# Redesigning a Minibinder Against a Bacterial Phosphoesterase

The target was a phosphoesterase from bacteria, possibly a single domain of it.

Target sequence: MSDASLVIGLISDTHGQVRADVHRALGGVAFILHAGDVCGDEVLMELDLIAPTIAVRGNCDDPDHPRLVRAIERVERGVRIHVSHGHELGVPTVDRLLAAYDADVIVYGHTHRPLFARAGARLVVNPGAAGPRRFDIVPSVARLTIGAGGAVDVELVELSA

Starting binder: NLREIERLFRLYMRRFRDGQRRIPPRRFRLDAEEDDDSSSSYGSFDPERFLRNLRRVLRAEFARELPRVPPGERERMLQRMMRSFQ

Modelled complex:
Amino acid sequence: MSDASLVIGLISDTHGQVRADVHRALGGVAFILHAGDVCGDEVLMELDLIAPTIAVRGNCDDPDHPRLVRAIERVERGVRIHVSHGHELGVPTVDRLLAAYDADVIVYGHTHRPLFARAGARLVVNPGAAGPRRFDIVPSVARLTIGAGGAVDVELVELSA
Amino acid sequence: NLREIERLFRLYMRRFRDGQRRIPPRRFRLDAEEDDDSSSSYGSFDPERFLRNLRRVLRAEFARELPRVPPGERERMLQRMMRSFQ
Repeated sequence: MSDASLVIGLISDTHGQVRADVHRALGGVAFILHAGDVCGDEVLMELDLIAPTIAVRGNCDDPDHPRLVRAIERVERGVRIHVSHGHELGVPTVDRLLAAYDADVIVYGHTHRPLFARAGARLVVNPGAAGPRRFDIVPSVARLTIGAGGAVDVELVELSA
Repeated sequence: NLREIERLFRLYMRRFRDGQRRIPPRRFRLDAEEDDDSSSSYGSFDPERFLRNLRRVLRAEFARELPRVPPGERERMLQRMMRSFQ
């Protein structure tokens, strides 16, 4: 119940495709946060089969899409979570993200490269790109776990199919 | 239109079948030094939750694509579609 860990699915840069492995990789999450470049309604519909999905707008997304917001701001078990695509900063570096957003966990996308970085008690996360394979980058998603006391952990999950 | 709903249903039933396979994903924790054990039930698929969500998603799609069909009839169409798989 409330003493169990809260697991949040993190996904980004689907570019119109939900790989079959996403269903297992994000199995059991309470909800999904999509860090942008969704690129199609069918992505959101399919992710909704896994868990309730909230998504930000990326640079390939329709600026008027009714389900996409500029950024997500949430508080979960006292942990402040920010999600934006990152393209609004030009090149989203860890330093720029930490300077731009006042949150305990900052989630972004855009670069298609997974990244987990700690800065004191703060965490910067890129779950990688989950859509079509680009160059030699293995597609991925992430699982964000918040424990009962607000302890934060993150795992990268690579997608093979 | 109904053909689009049927296409989505077929795709999502493939996802249901694929989700029940036990293939351990490669995973990397922030504080881990090596890959995690492949024998984990980590990221387990929940078929009952999937089917519950599927009914909800398709019900909304029926309403959007077939707004002139009465809700009771749309529900019967949805239930027939779900039965054809089970």

Both the structures and the effects described here were computed, with each predicted complex judged at its binding interface; nothing was measured.

## Trial 1: R to N at position 15, F to V at position 28

The first trial made two replacements in the starting design, R to N at position 15 and F to V at position 28. Together they were predicted to diminish binding, so the starting design stayed the baseline. On the binder's first helix, R15 had formed a salt bridge with target E46, touched A20 and H23, and hydrogen-bonded through its side chain to the backbone of V18. N15 kept that last bond and hydrogen-bonded to E46, but lost the salt bridge and the contact with H23. In the loop, V28 kept the backbone pairing with target L156 but made less side-chain contact. The likely reason is that asparagine is shorter and uncharged, though the valine may have contributed.

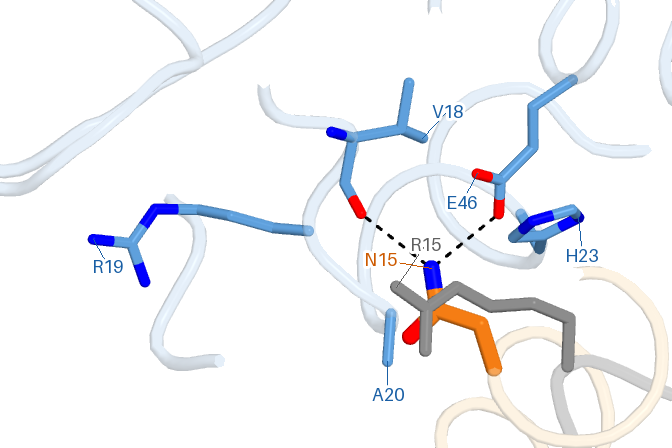
Close-up of R to N at position 15, with the old side chain gray, the new one orange, and target residues including V18, A20, H23 and E46 blue. The close-ups each come from a single predicted structure, whose polar contacts are dashed; some don't hold up in repeat predictions, and the text doesn't count them.

## Trial 2: R to Q at position 7, V to A at position 57

Next came R to Q at position 7 and V to A at position 57. The pair was predicted to be severely damaging, and the baseline was kept. R7, on helix 1, had paired its charge with target E42, while V57, on helix 2, had rested against M45 and L49. The variant complex was not predicted confidently, so its new contacts can't be read. Glutamine has no charge to offer E42 and alanine is smaller than valine; either loss could have mattered.

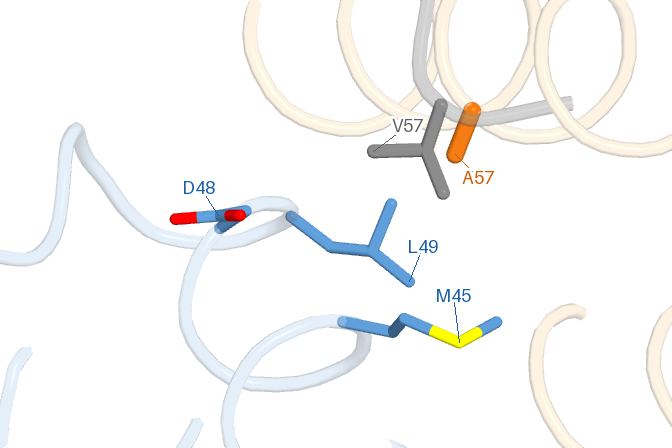
Close-up of V to A at position 57, with target residues M45, D48 and L49.

## Trial 3: F to L at position 28, V to I at position 57

This trial returned to two positions with different side chains: F to L at 28 and V to I at 57. The pair was predicted to be tolerated, with essentially no change, and the baseline stood. L28 kept its backbone pairing with target L156 and its contact there, but no longer touched E158. I57 still met M45 and L49 and also reached D48. Both new side chains were nonpolar and fairly large, which may be why little changed.

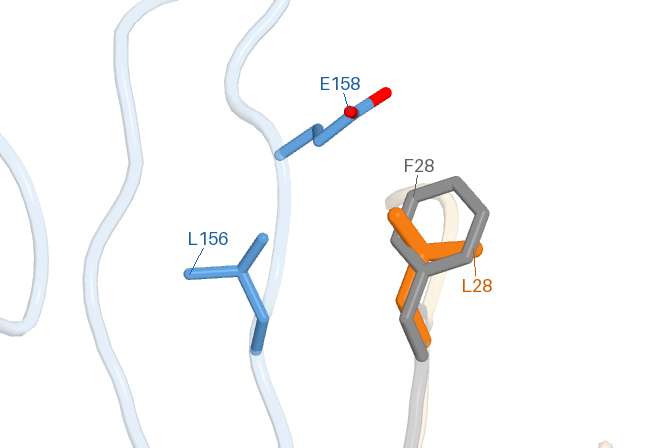
Close-up of F to L at position 28, with target residues L156 and E158.

## Trial 4: G to D at position 19, R to Q at position 29

Here the replacements were G to D at position 19, near the end of helix 1, and R to Q at position 29, in the loop. They were strongly disfavored by the calculation, and the baseline did not move. G19 had only grazed target R24. R29 had done more, forming a salt bridge with D153 and lying against E155. No reliable arrangement emerged for the variant. Glutamine is neutral and could not replace that salt bridge, a plausible reason for the drop, but D19 was not tested separately.

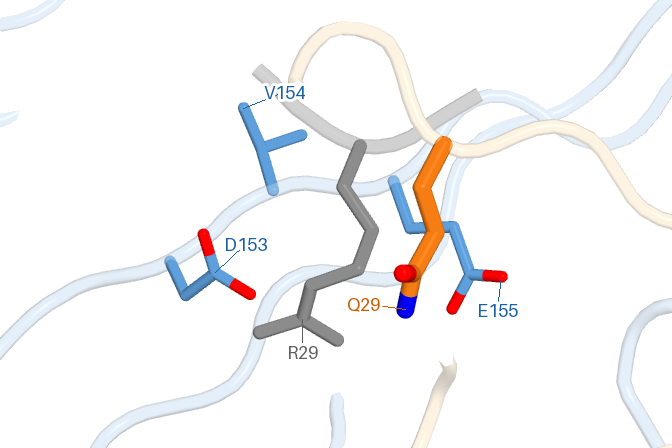
Close-up of R to Q at position 29, with target residues D153, V154 and E155.

## Trial 5: S to I at position 44, N to Q at position 53

The next pair was S to I at position 44 and N to Q at position 53. It was predicted to bind far more weakly, leaving the baseline in place. S44, in a loop, had made only slight contact with target G27 and G28. N53, on helix 2, had touched L49 and hydrogen-bonded through its side chain to that residue's backbone. The variant's contacts were too uncertain to interpret. Glutamine carries the same polar group on a longer chain, so it may not have fitted the same spot.

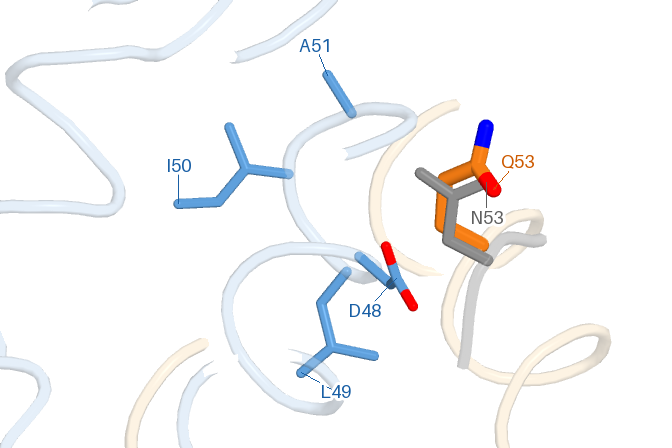
Close-up of N to Q at position 53, with target residues D48, L49, I50 and A51.

## Trial 6: R to Q at position 15, D to W at position 31

Position 15 came up again, now R to Q, alongside D to W at position 31. The combination was computed to be highly unfavorable, and the baseline remained. R15 had held its salt bridge with target E46, while D31, in the loop, had paired with R118 despite sitting near the like-charged D153. The variant had no dependable predicted pose. Both replacements removed a charge that had an opposite partner on the target, which probably hurt, but the trial can't divide the blame.

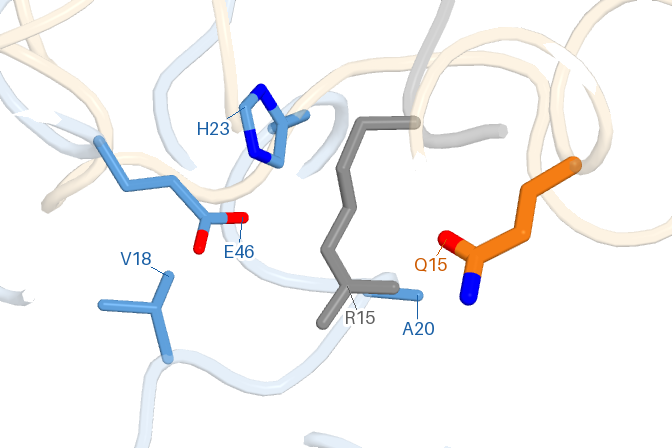
Close-up of R to Q at position 15, the variant laid onto the earlier design's pose, with target residues V18, A20, H23 and E46.

## Trial 7: E to R at position 4, S to D at position 44

Trial 7 combined E to R at position 4 with S to D at position 44. It was predicted to bind more tightly, and this variant became the baseline. E4, on helix 1, had sat near target E42, negative beside negative; R4 formed a salt bridge with it instead. D44 still only skimmed G27 and G28, now with R24 nearby. Turning a repulsion into an attraction at position 4 is the clearest explanation in the contacts, although D44 can't be ruled out as a contributor.

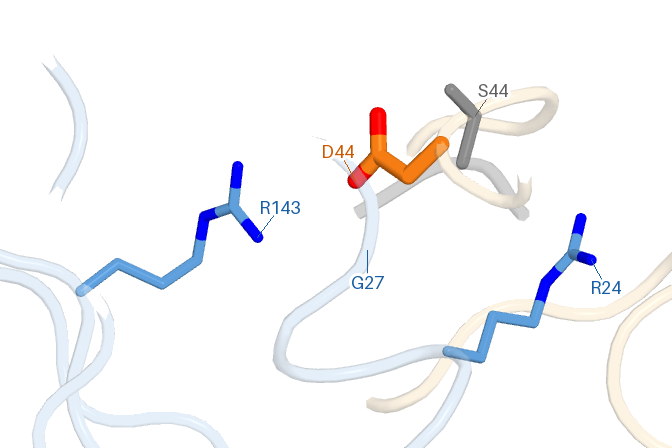
Close-up of S to D at position 44, with target residues R24, G27 and R143.

## Trial 8: L to Y at position 30, S to H at position 39

Working from the new baseline, this trial made L to Y at position 30 and S to H at position 39. The calculation saw practically no difference, so the baseline was retained. Y30 kept the backbone pairing with target V154 and the contact with F116, but lost touch with L156. Position 39, in a loop, met nothing on the target before or after. With the main contacts at position 30 preserved, a flat result was unsurprising.

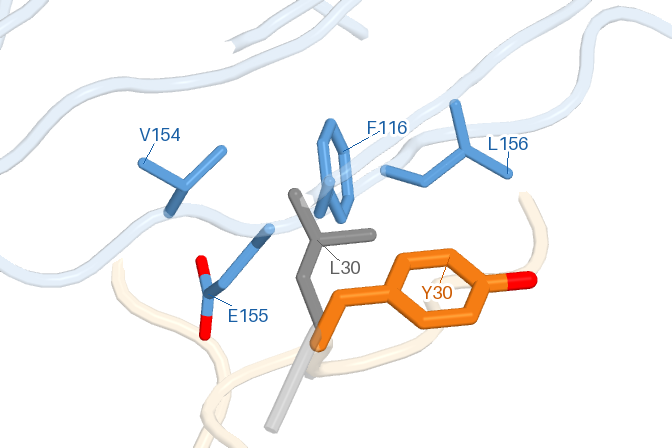
Close-up of L to Y at position 30, with target residues F116, V154, E155 and L156.

## Trial 9: Y to R at position 12, G to Q at position 19

The replacements were Y to R at position 12 and G to Q at position 19, both on helix 1. They were predicted to weaken binding greatly, and the baseline was unchanged. Locally this looked odd: R12 still touched target E46 and L49 and added a salt bridge with E46, while Q19 gained contacts with A20 and H23. Elsewhere, however, R4 and R7 lost their salt bridges with E42, and L8 lost its contact there. Those losses may have outweighed the local gains.

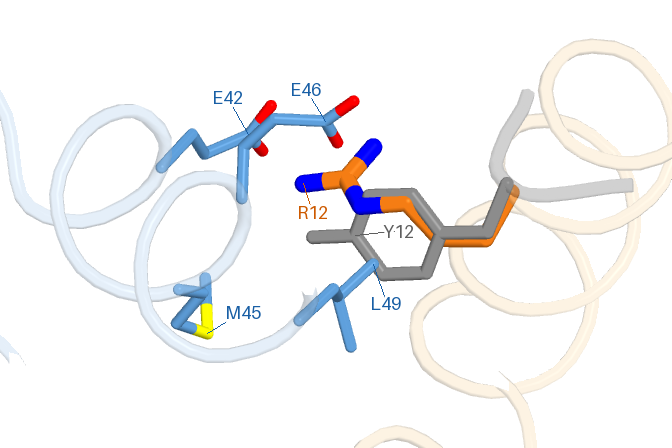
Close-up of Y to R at position 12, with target residues E42, M45, E46 and L49.

## Trial 10: D to Y at position 18, L to P at position 30

Now D became Y at position 18, and L became P at position 30. The pair was predicted to be advantageous and was carried forward as the baseline. D18 had scarcely met target A20; Y18 lay against A20, D21 and R24 and hydrogen-bonded with D21. P30 kept its contact with F116 but gave up the backbone pairing with V154 and the contact with L156. The larger aromatic side chain at 18 may account for the gain, though the proline's share is unknown.

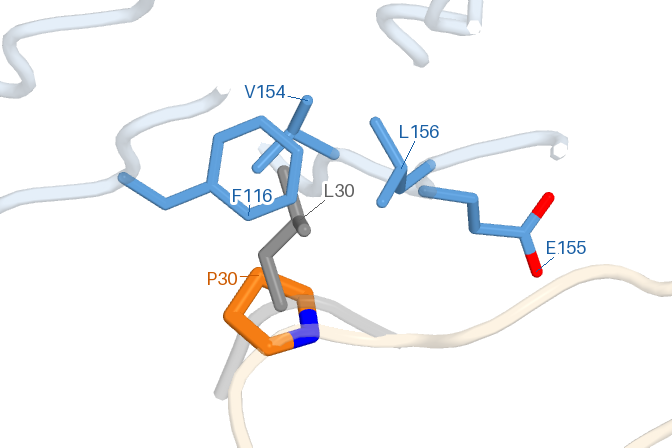
Close-up of L to P at position 30, with target residues F116, V154, E155 and L156.

## Trial 11: R to P at position 22, R to Y at position 49

Two arginines were replaced, R to P at position 22 and R to Y at position 49. The result was predicted to be badly damaging, and the baseline held. R22, in the loop, had no steady target contact, nor did P22. R49, on helix 2, had hydrogen-bonded through its side chain to the backbone of target V29 and rested on A51; Y49 made only faint contact with I50, A51 and P52. Losing that hydrogen bond is a reasonable explanation, but P22 may also have mattered.

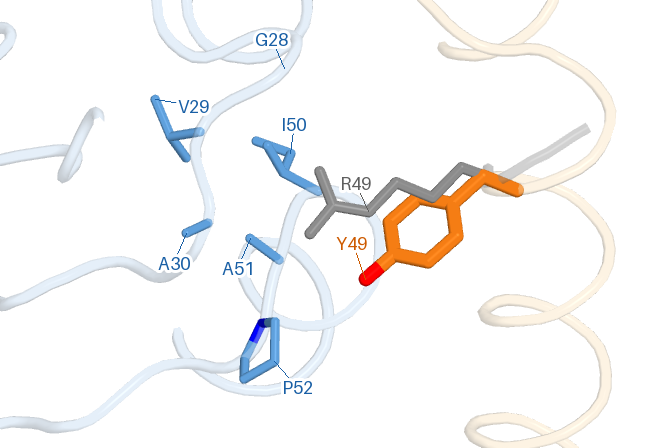
Close-up of R to Y at position 49, with target residues including V29, I50, A51 and P52.

## Trial 12: R to H at position 22, V to A at position 57

This trial paired R to H at position 22 with V to A at position 57. Binding was predicted to be much weaker, so the baseline stayed. H22 actually gained hydrogen bonds with target D21 and R24. V57, by contrast, had touched M45, D48 and L49, and A57 kept only a trace of contact with L49. The smaller side chain probably cost nonpolar contact, though shifts elsewhere in the loop may have added to the loss.

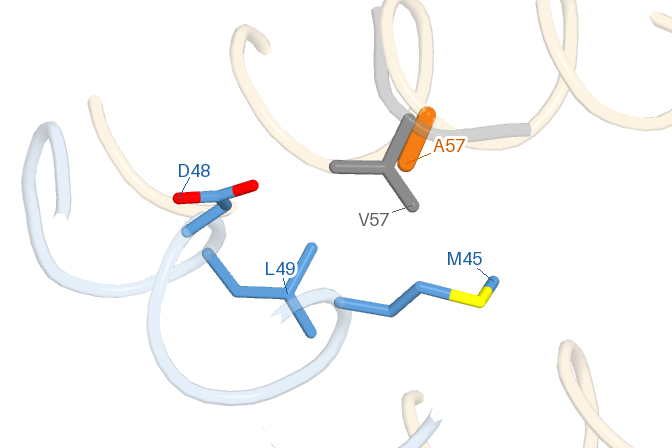
Close-up of V to A at position 57 in the later baseline, with target residues M45, D48 and L49.

## Trial 13: Y to D at position 18, G to A at position 19, I to P at position 23, F to Y at position 28

Four replacements came together: Y to D at position 18, restoring the starting residue, G to A at 19, I to P at 23 and F to Y at 28. The set was favored by the calculation and became the baseline. D18 gave up most of Y18's contacts, and P23 lost a backbone hydrogen bond to target R24. In return, A19 gained one to R24, R22 formed a salt bridge with D21, and Y28 kept its backbone pairing with L156 while touching L156 and E158. The contacts don't show which replacement helped.

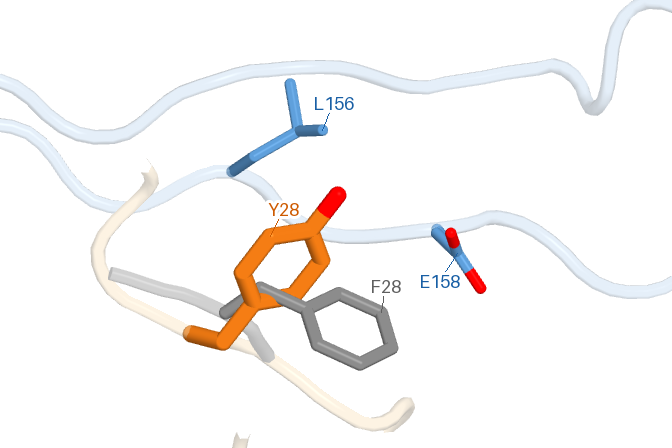
Close-up of F to Y at position 28, with target residues L156 and E158.

## Trial 14: L to T at position 8, P to S at position 25

Then came L to T at position 8 and P to S at position 25. The pair was predicted to bind more weakly, and the baseline was kept. L8 had rested on target E42, but T8 made no steady contact. P25 had touched D21, R24, A25 and V157; S25 exchanged these for a side-chain hydrogen bond to the backbone of E158. R4 and R7 also lost their salt bridges with E42. Two smaller, more polar side chains probably gave up useful contact.

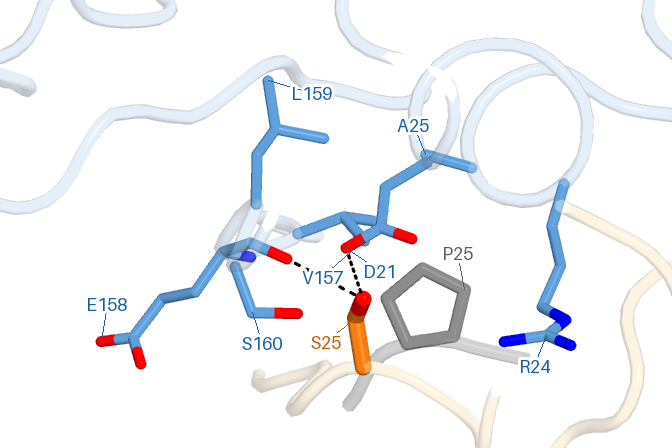
Close-up of P to S at position 25, with target residues including D21, R24, A25, V157 and E158.

## Trial 15: R to K at position 15, R to E at position 27, F to N at position 45, E to D at position 61

This set comprised R to K at position 15, R to E at 27, F to N at 45 and E to D at 61. It was predicted to be severely damaging, and the baseline remained. R15 had its familiar salt bridge with target E46, R27 had paired with E155, F45 had lain against R24, and E61 had touched M45. The variant's pose was too uncertain to read. Placing a negative charge near E155 was a likely problem, but no single replacement was isolated.

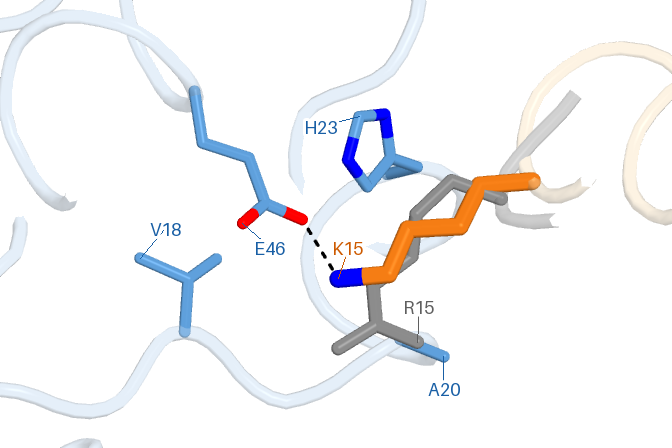
Close-up of R to K at position 15, with target residues V18, A20, H23 and E46.

## Trial 16: S to A at position 39, Y to G at position 42

Trial 16 made S to A at position 39 and Y to G at position 42. Predicted binding was about the same, so the baseline was not replaced. Position 39 had no steady target contact with either residue. Y42 had only brushed target R24, and G42 lost even that. With so little contact at stake, a neutral result made sense.

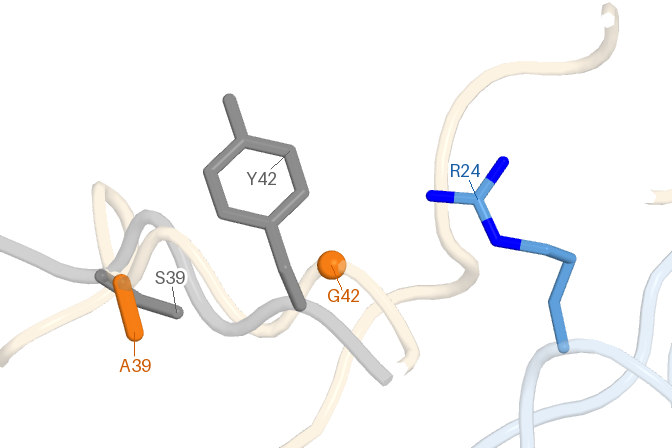
Close-up of Y to G at position 42 and S to A at position 39, with target residue R24.

## The best design

The variant from trial 13 finished as the overall best, with a large predicted improvement over the start. It carried R4, A19, P23, Y28, P30 and D44.

Final binder: NLRRIERLFRLYMRRFRDAQRRPPPRRYRPDAEEDDDSSSSYGDFDPERFLRNLRRVLRAEFARELPRVPPGERERMLQRMMRSFQ

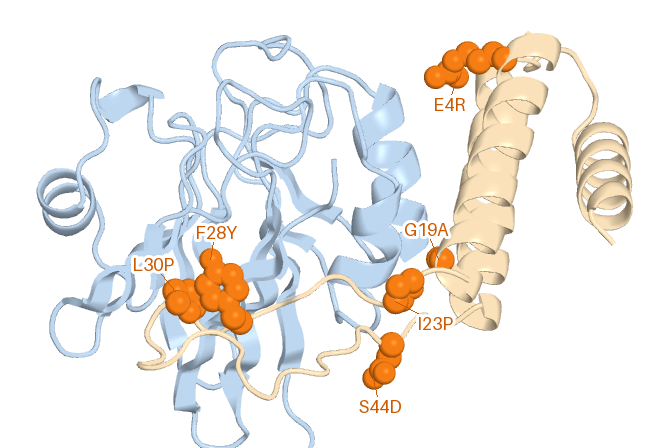
The whole final complex, with the target pale blue, the binder pale orange, and side chains that differ from the start shown as orange spheres.

## What this target wants from a binder

The predictions favored positive side chains facing the target's acidic residues: R4 and R7 toward E42, R15 toward E46, R27 toward E155, and R29 toward D153. At position 15, N, Q and K all appeared in losing combinations, so positive charge alone may not suffice. D31 supplied the opposite charge for R118.

Around target M45 and L49, nonpolar bulk looked useful. At position 57, V served well and I was tolerated in its pair, while A appeared in two strongly unfavorable pairs. L8 and Y12 also appeared worth keeping. N53 and R49 offered side-chain hydrogen bonds to the target's backbone, and their replacements fared badly in company.

In the loop, Y28 and P30 belonged to improved combinations, and P25 seemed better kept. Position 19 favored something small: A was in a winning set, D and Q in losing pairs. Position 18 stayed unresolved, since both Y and D arrived with gains. Positions 39 and 42 had room to vary.

The predictions advised against removing paired charges, shrinking the nonpolar contacts, or judging a replacement by its local contacts alone. Most replacements were tested in company, so these preferences remain provisional.